A tryptophan, lying in a loop between short helical stretches, was the most distinctive residue of the site examined here. It belonged to SAM-dependent methyltransferase 2 from Maricaulaceae, encoded in a cluster with hydroxyacylglutathione hydrolase, and the binder was a nanobody of 121 residues. All structures and binding effects described below were computed, not measured.

Target sequence: MRTEVTEIDRFYRSVRGEAARAMVMRRLEALWPDVTGLDMLGYGFAAPYLEPFRETARRAVAFMPSTQGAIAWPDRHGERCASALGEETRLPFAEALFDRIIAVHALEEADDLQRLLRELWRVLAPEGRLVIVAAHRSGAWARVDATPFGHGRPFSRGQLSRLLGGALFEPVAWARALYAPPWPAFCGPRVSDMFESAGERLWPGFGGLILVEAIKHVGAVRPMTASVPIRRKALDAAPGAALSRNEPSRKLATKDKS

Starting nanobody: EVQLVESGGGLVQPGGSLRLSCAASGSISNINAMAWYRQAPGKGRELVAGITNKGETLYADSVKGRFTISRDNAKNTLYLQMNSLRPEDTAVYYCAFEVEDPEEDDFINYWGQGTLVTVSS

Predicted structure:
Amino acid sequence: MRTEVTEIDRFYRSVRGEAARAMVMRRLEALWPDVTGLDMLGYGFAAPYLEPFRETARRAVAFMPSTQGAIAWPDRHGERCASALGEETRLPFAEALFDRIIAVHALEEADDLQRLLRELWRVLAPEGRLVIVAAHRSGAWARVDATPFGHGRPFSRGQLSRLLGGALFEPVAWARALYAPPWPAFCGPRVSDMFESAGERLWPGFGGLILVEAIKHVGAVRPMTASVPIRRKALDAAPGAALSRNEPSRKLATKDKS
Amino acid sequence: EVQLVESGGGLVQPGGSLRLSCAASGSISNINAMAWYRQAPGKGRELVAGITNKGETLYADSVKGRFTISRDNAKNTLYLQMNSLRPEDTAVYYCAFEVEDPEEDDFINYWGQGTLVTVSS
Repeated sequence: MRTEVTEIDRFYRSVRGEAARAMVMRRLEALWPDVTGLDMLGYGFAAPYLEPFRETARRAVAFMPSTQGAIAWPDRHGERCASALGEETRLPFAEALFDRIIAVHALEEADDLQRLLRELWRVLAPEGRLVIVAAHRSGAWARVDATPFGHGRPFSRGQLSRLLGGALFEPVAWARALYAPPWPAFCGPRVSDMFESAGERLWPGFGGLILVEAIKHVGAVRPMTASVPIRRKALDAAPGAALSRNEPSRKLATKDKS
Repeated sequence: EVQLVESGGGLVQPGGSLRLSCAASGSISNINAMAWYRQAPGKGRELVAGITNKGETLYADSVKGRFTISRDNAKNTLYLQMNSLRPEDTAVYYCAFEVEDPEEDDFINYWGQGTLVTVSS
């Protein structure tokens, strides 16, 4: 069962939720510096991460699984609601519709990860990009149930790689984020930035969140005309990506450790 | 299975000193970093000091100049020398080792069970 949407929404109004939002957005803005004219989907509870892109994206839609529940978003006078409620593994969207998908609070409490990821694959445009933000298995945020990132199953890089591969995605960039401990005293802007700088360089296993950008897999069984170029360092440039900072060869995110 | 065991905690008066130790009970390799954390009652677990496999150190501002982290690479043992102790240093102290996990292309963190330090006037 998924964490209720009102609990997640309340988390993002807290100092801890703002720290999470800020550190993730730092990486997202580096990955996607220009989304002008693009169609964007947020899956799970991704509205805080879609909000900064609404100024230039053509369209941003927040999809929330029915077992989580939904809130109106944007929740502002005079703006049309762009949130949708639906079944976790049957998205109410045409295939190949979105240029960018952000999935947050999506995988940790999912009933069927493979079918969920295949639906994200279906609605993602051939040249589109998916980013998954998930609770990091070795980090502190996964160990405490006081925040939504402590609910459900956290993930390692290897686990995410295998899940994405099984769903016909190819990871192209990795980052870890949110090095501040999951307590309000450490999540103010100055203190959390200090932890981010030190942790990213020295303590990558303590990152509270793990991020992966993925594209549709280019394999022998699919037409190459739908392939997306894989850049060795395309997403090593994400700010704070400690593991990828010094390596030019990151096609499958297995370098340096072997 | 690797287990971390802290020792050296206890009751001490303000201004006193304690030396904490943390040893691994099993064979462990590929340690990337080691750290001391502490948790006061009703508060979150905070980093106190860390040391990398290359000897680089980091200290929380609240303990800088009073605490010294060190390690014995041959024994995979971590130490924390705590001098000029204050009542606000009262906490359960935990050691943590960050270890490369090549099977998961990631890290695994091991934690000790904690040792209590009480600084009481």

Residues were numbered sequentially along each chain, not by an antibody scheme. In the starting model, the target's tryptophan, W203, lay among the hydrophobic F195, L202 and F206, and nanobody residues from all three CDRs and the framework met this patch. An acidic stretch of CDR3 faced the target's R137, R157, R162 and R176. Each step was made on the current lead, the best design up to that point, and compared with it.

The first step was N109H in CDR3, where the asparagine had hydrogen-bonded to the backbone of target S138 and G205 and packed against F206. The predicted verdict was a gain, and the variant became the current lead. The histidine kept the bond to S138 and gave up the one to G205, but rested against S138, G205 and F206. Its flat ring probably covered this surface better while still offering a polar nitrogen.

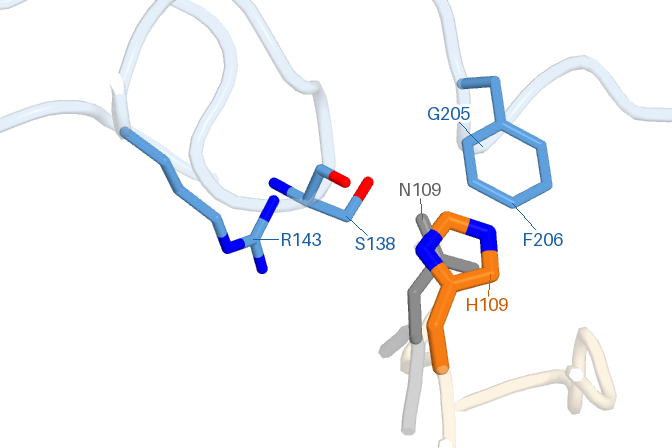
N109H with target S138, R143, G205 and F206, showing the old side chain in gray, the new one in orange and target residues in blue. In every panel, a dashed line is a polar contact in that particular model; the text goes by what most predictions agree on, which may be fewer bonds.

Next came A35I/D105Y. A35, in CDR1, had made no consistent target contact, while D105, in CDR3, had lain against target R157 and formed a salt bridge with it. According to the model, the pair likely enhanced binding greatly, and both substitutions were carried forward. I35 reached target W203 and F206. Y105 lost the salt bridge but still packed on R157, and its backbone hydrogen-bonded to R176. Nearby, the nanobody's E104 left target R137 and gained a bond to the Q159 backbone. Filling space beside the aromatic patch and laying a ring against an arginine were both plausible benefits, but their shares could not be separated.

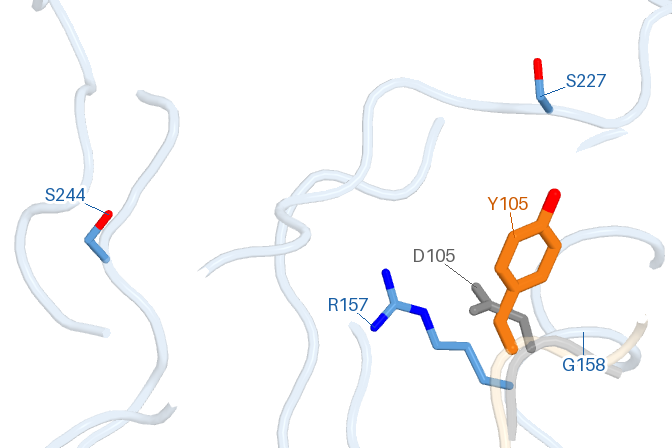
D105Y with target R157, G158, S227 and S244.

E104D shortened a CDR3 glutamate that had formed a salt bridge with target R162 and hydrogen bonds with S156 and the backbones of G158 and Q159. The substitution was predicted to be about neutral for affinity and was not adopted. Aspartate kept all but the Q159 bond, suggesting that either acid could serve here.

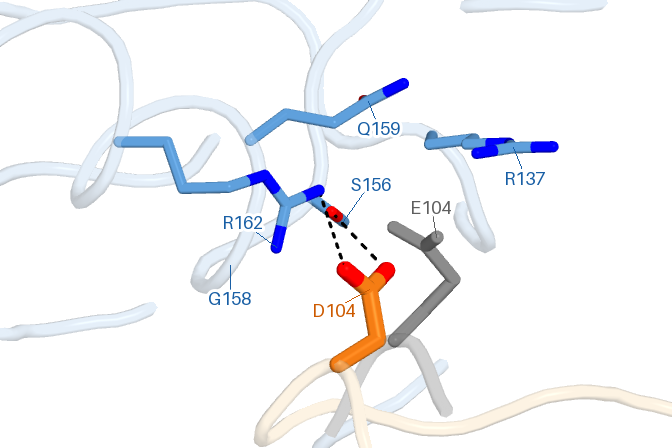
E104D with target R137, S156, G158, Q159 and R162.

E104D/H109P combined that shortening with replacement of the histidine lying on target S138, G205 and F206. Relative to the current lead, the pair was likely to be highly detrimental to binding. No reliable binding mode emerged. Since E104D alone had been tolerated, suspicion fell on the proline, which lacks a backbone NH and may have distorted CDR3.

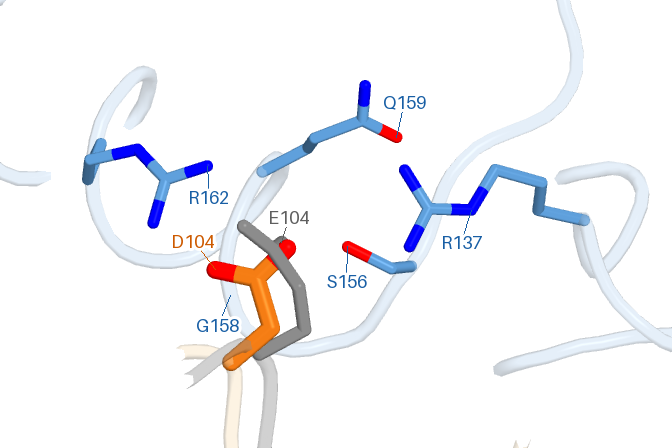
E104D with target R137, S156, G158, Q159 and R162, the variant overlaid on the current lead's pose.

E98D/F107L altered CDR3 at a glutamate that had packed on target W203 and F206 and bonded to the G205 backbone, and at a phenylalanine that had touched R176, P204 and G205. The computed verdict was a large loss. The nanobody could not be placed with confidence. Shorter reach at 98 or loss of the ring at 107 could each have been responsible.

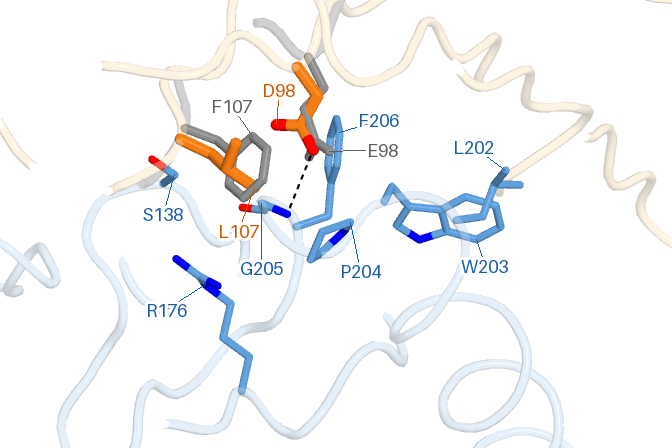
E98D/F107L with target S138, R176, L202, W203, P204, G205 and F206.

In L58G/H109D, the CDR2 leucine that had covered target A198, L202 and W203 was replaced along with the histidine beside S138, G205 and F206. The model indicated that binding was likely much diminished, and it gave no dependable complex. Glycine removed a packing side chain and aspartate put a charge next to a phenylalanine, but this step could not apportion the blame.

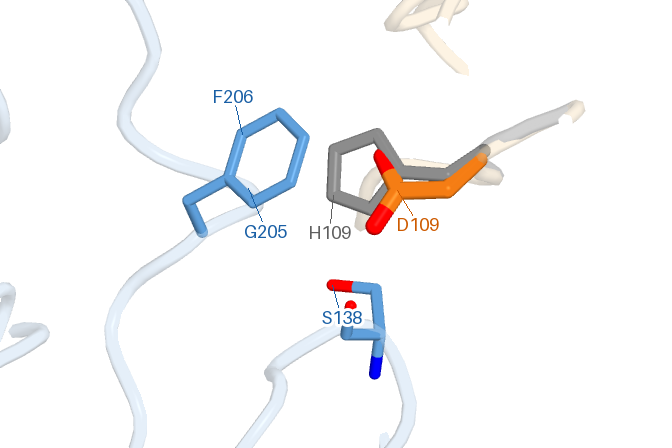
H109D with target S138, G205 and F206, the variant superimposed on the current lead's pose.

Y105W/D106G changed the tyrosine on target R157 and its neighbour. D106 had formed a salt bridge with target R176, bonded to H136 and the R157 backbone, and packed against H136, S156 and R157. The substitutions sharply reduced predicted affinity, leaving the pose uncertain. Removing the aspartate's polar network was a likely cause, although the bulkier tryptophan might also have fitted poorly.

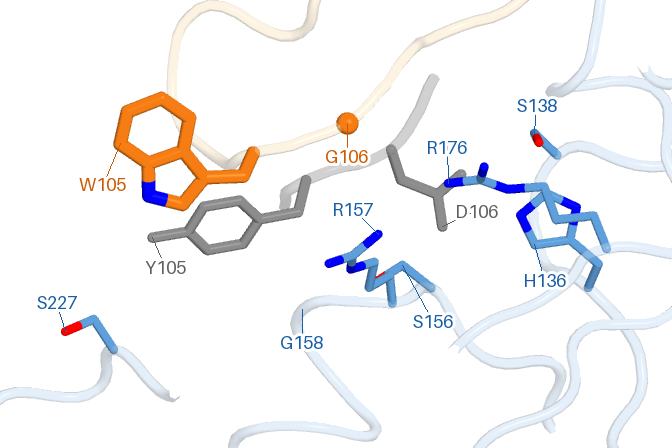
Y105W/D106G with target H136, S138, S156, R157, G158, R176 and S227, the variant laid onto the current lead's pose.

G50M/I51E involved adjacent CDR2 residues that had only grazed target W203. Against the current lead, the pair was expected to be very harmful to binding. No trustworthy arrangement was found. Methionine may have crowded the tryptophan, or glutamate may have disturbed a position that usually points into the nanobody's core.

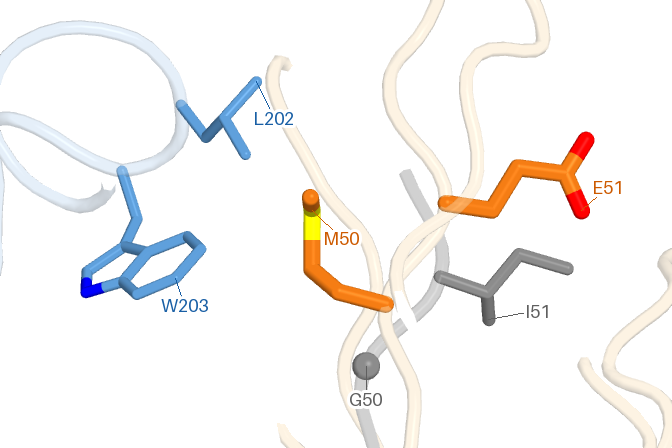
G50M/I51E with target L202 and W203.

H109S placed a small polar residue where the histidine had met target S138, G205 and F206. The predicted verdict was a heavy loss. Serine still touched S138 and bonded to its backbone, but reached neither G205 nor F206. The pose shifted, with framework Y37 leaving target F206 and new contacts forming elsewhere, including nanobody A96 on F206 and L47 on F195. The S138 bond thus seemed insufficient without a side chain that extended to F206, as both asparagine and histidine had.

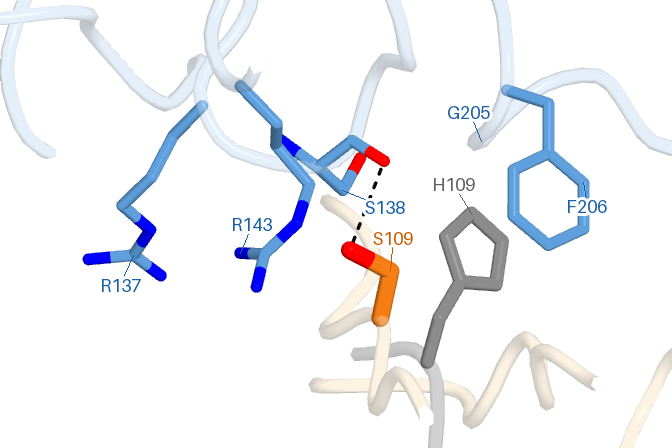
H109S with target R137, S138, R143, G205 and F206.

E98D/Y105G shortened the glutamate on target W203, G205 and F206 and removed the ring lying on R157. In the model, this likely weakened binding severely, and no convincing pose remained. Both variants containing E98D had now fared badly, which hinted that the glutamate's length mattered. Each, however, had also lost an aromatic ring, so the case stayed open.

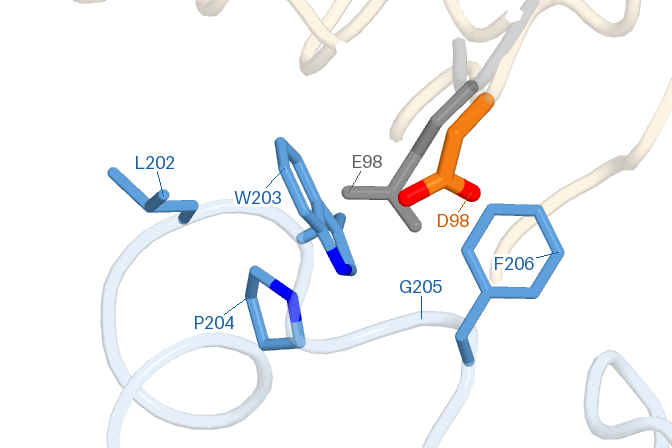
E98D with target L202, W203, P204, G205 and F206, the variant overlaid on the current lead's pose.

L58G was then tested alone, removing the side chain that had rested on target A198, L202 and W203. The substitution greatly lowered predicted affinity, and the complex could not be modelled reliably. Lost packing, perhaps with added backbone flexibility, was the probable reason. L58G was therefore enough to account for the L58G/H109D result, leaving the effect of H109D unknown.

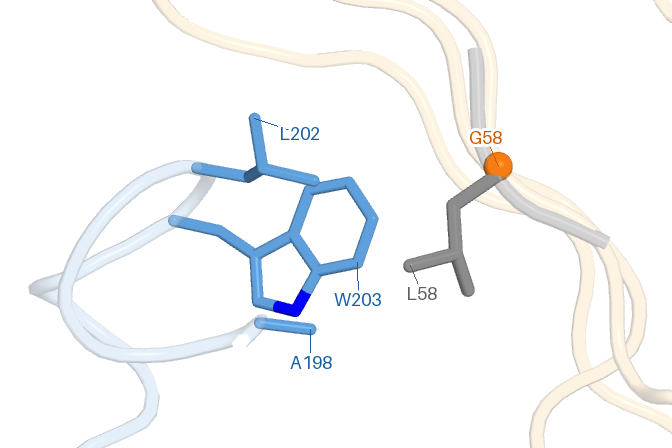
L58G with target A198, L202 and W203, the variant superimposed on the current lead's pose.

F107Y added a hydroxyl to the CDR3 ring that had packed on target R176, P204 and G205. It was likely neutral for binding in the prediction, and the current lead was retained. Tyrosine made the same contacts, although the nanobody's E104 lost its bond to target Q159. The shared ring apparently did the work.

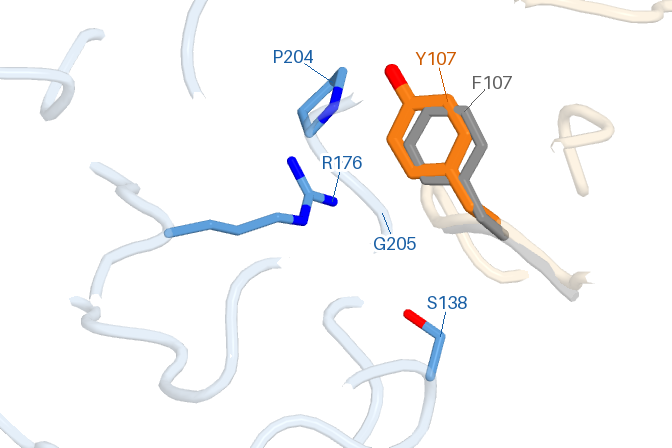
F107Y with target S138, R176, P204 and G205.

G50I introduced a branched side chain where the CDR2 glycine had just brushed target W203. The computed verdict was a loss. Isoleucine did pack on W203, but the nanobody's A33 no longer did, and framework W111 picked up target R143. The added bulk seemed to displace existing packing, in keeping with the crowding suspected for methionine.

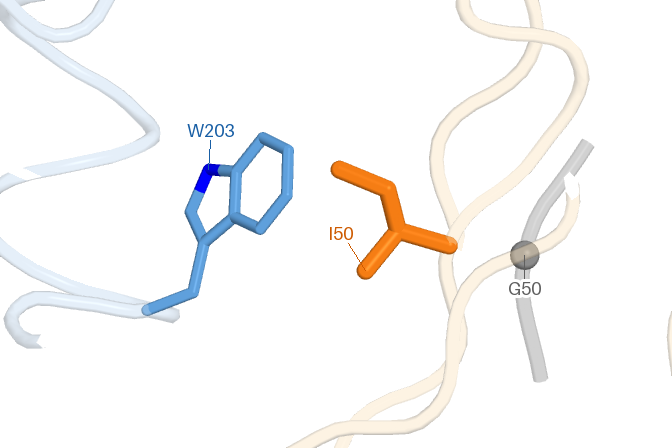
G50I with target W203.

A33Y enlarged the CDR1 alanine that had sat against target W203. Judging by the model, it likely diminished binding substantially. Tyrosine still touched W203, and W111 again met target R143, but the nanobody's I35, Y37 and E46 lost their respective contacts with W203, F206 and F186. The large ring probably held this face of the nanobody away from the target.

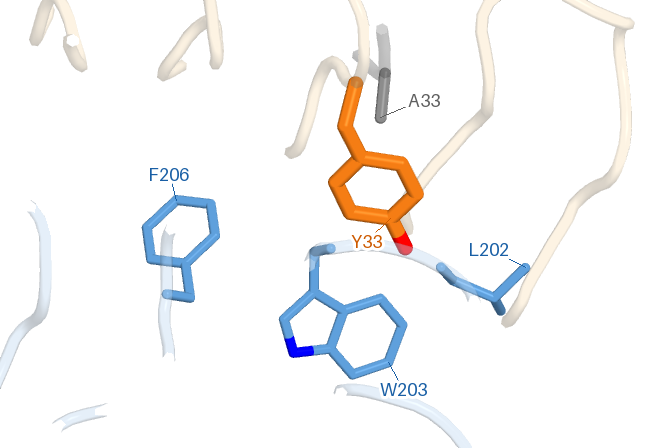
A33Y with target L202, W203 and F206.

I51V/L58Q changed the CDR2 isoleucine that had lightly touched target W203 and the leucine on A198, L202 and W203. The substitutions enhanced predicted affinity, and the variant became the current lead. V51 remained marginal to the interface, while Q58 packed on A198 and W203 but not L202. These contacts did not explain the gain, and neither substitution was tested alone. Taken with L58G, the result suggested that position 58 needed a side chain of some length, though not necessarily a hydrophobic one.

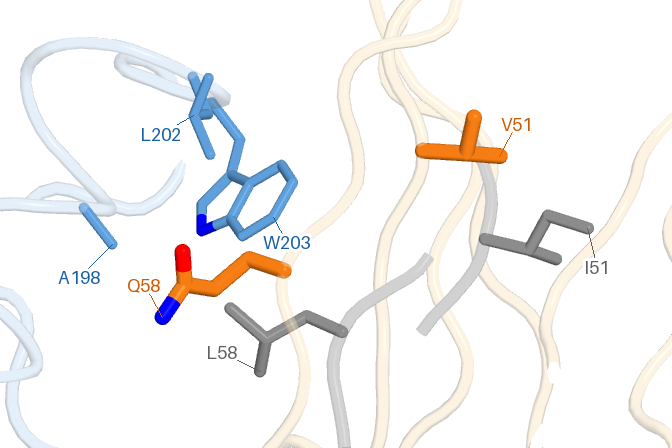
I51V/L58Q with target A198, L202 and W203.

This variant, carrying A35I/I51V/L58Q/D105Y/N109H, was the best design overall. It had a confidently modelled interface and was predicted to bind far better than the starting nanobody.

Final nanobody: EVQLVESGGGLVQPGGSLRLSCAASGSISNINAMIWYRQAPGKGRELVAGVTNKGETQYADSVKGRFTISRDNAKNTLYLQMNSLRPEDTAVYYCAFEVEDPEEYDFIHYWGQGTLVTVSS

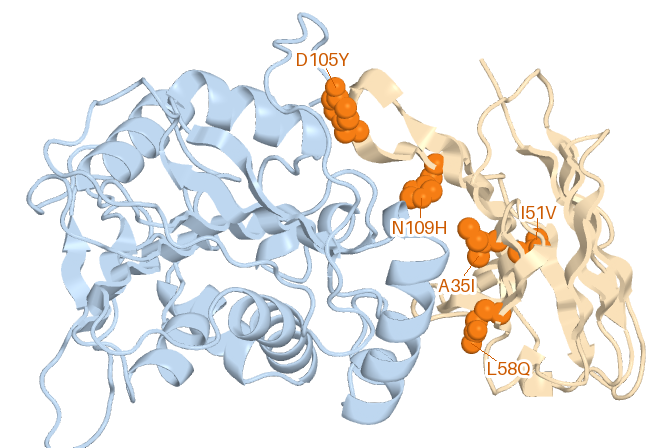
The final complex, with the target in pale blue, the nanobody in pale orange and side chains that differ from the start as orange spheres.

The predictions favored a binder that fitted closely around target W203 and F206. On the nanobody, that meant small residues at 33 and 50, a side chain such as glutamine or leucine at 58, and histidine at 109 spanning target S138, G205 and F206. The best design also held isoleucine at 35, glutamate at 98 and framework Y37 and W111 against this aromatic patch, though their individual contributions were not isolated.

Along the target's basic region, the favored CDR3 mixed acids with rings: glutamate or aspartate at 104 for R162, tyrosine at 105 on R157, aspartate at 106 for H136 and R176, and phenylalanine or tyrosine at 107 over P204 and G205. The preferences at 105 and 106 rested on paired substitutions. The predictions most clearly disfavored bulk at 33 or 50, glycine at 58, and serine or probably proline at 109. They also gave reason for caution about shortening E98, charging position 51 or stripping side chains from positions 105 to 107.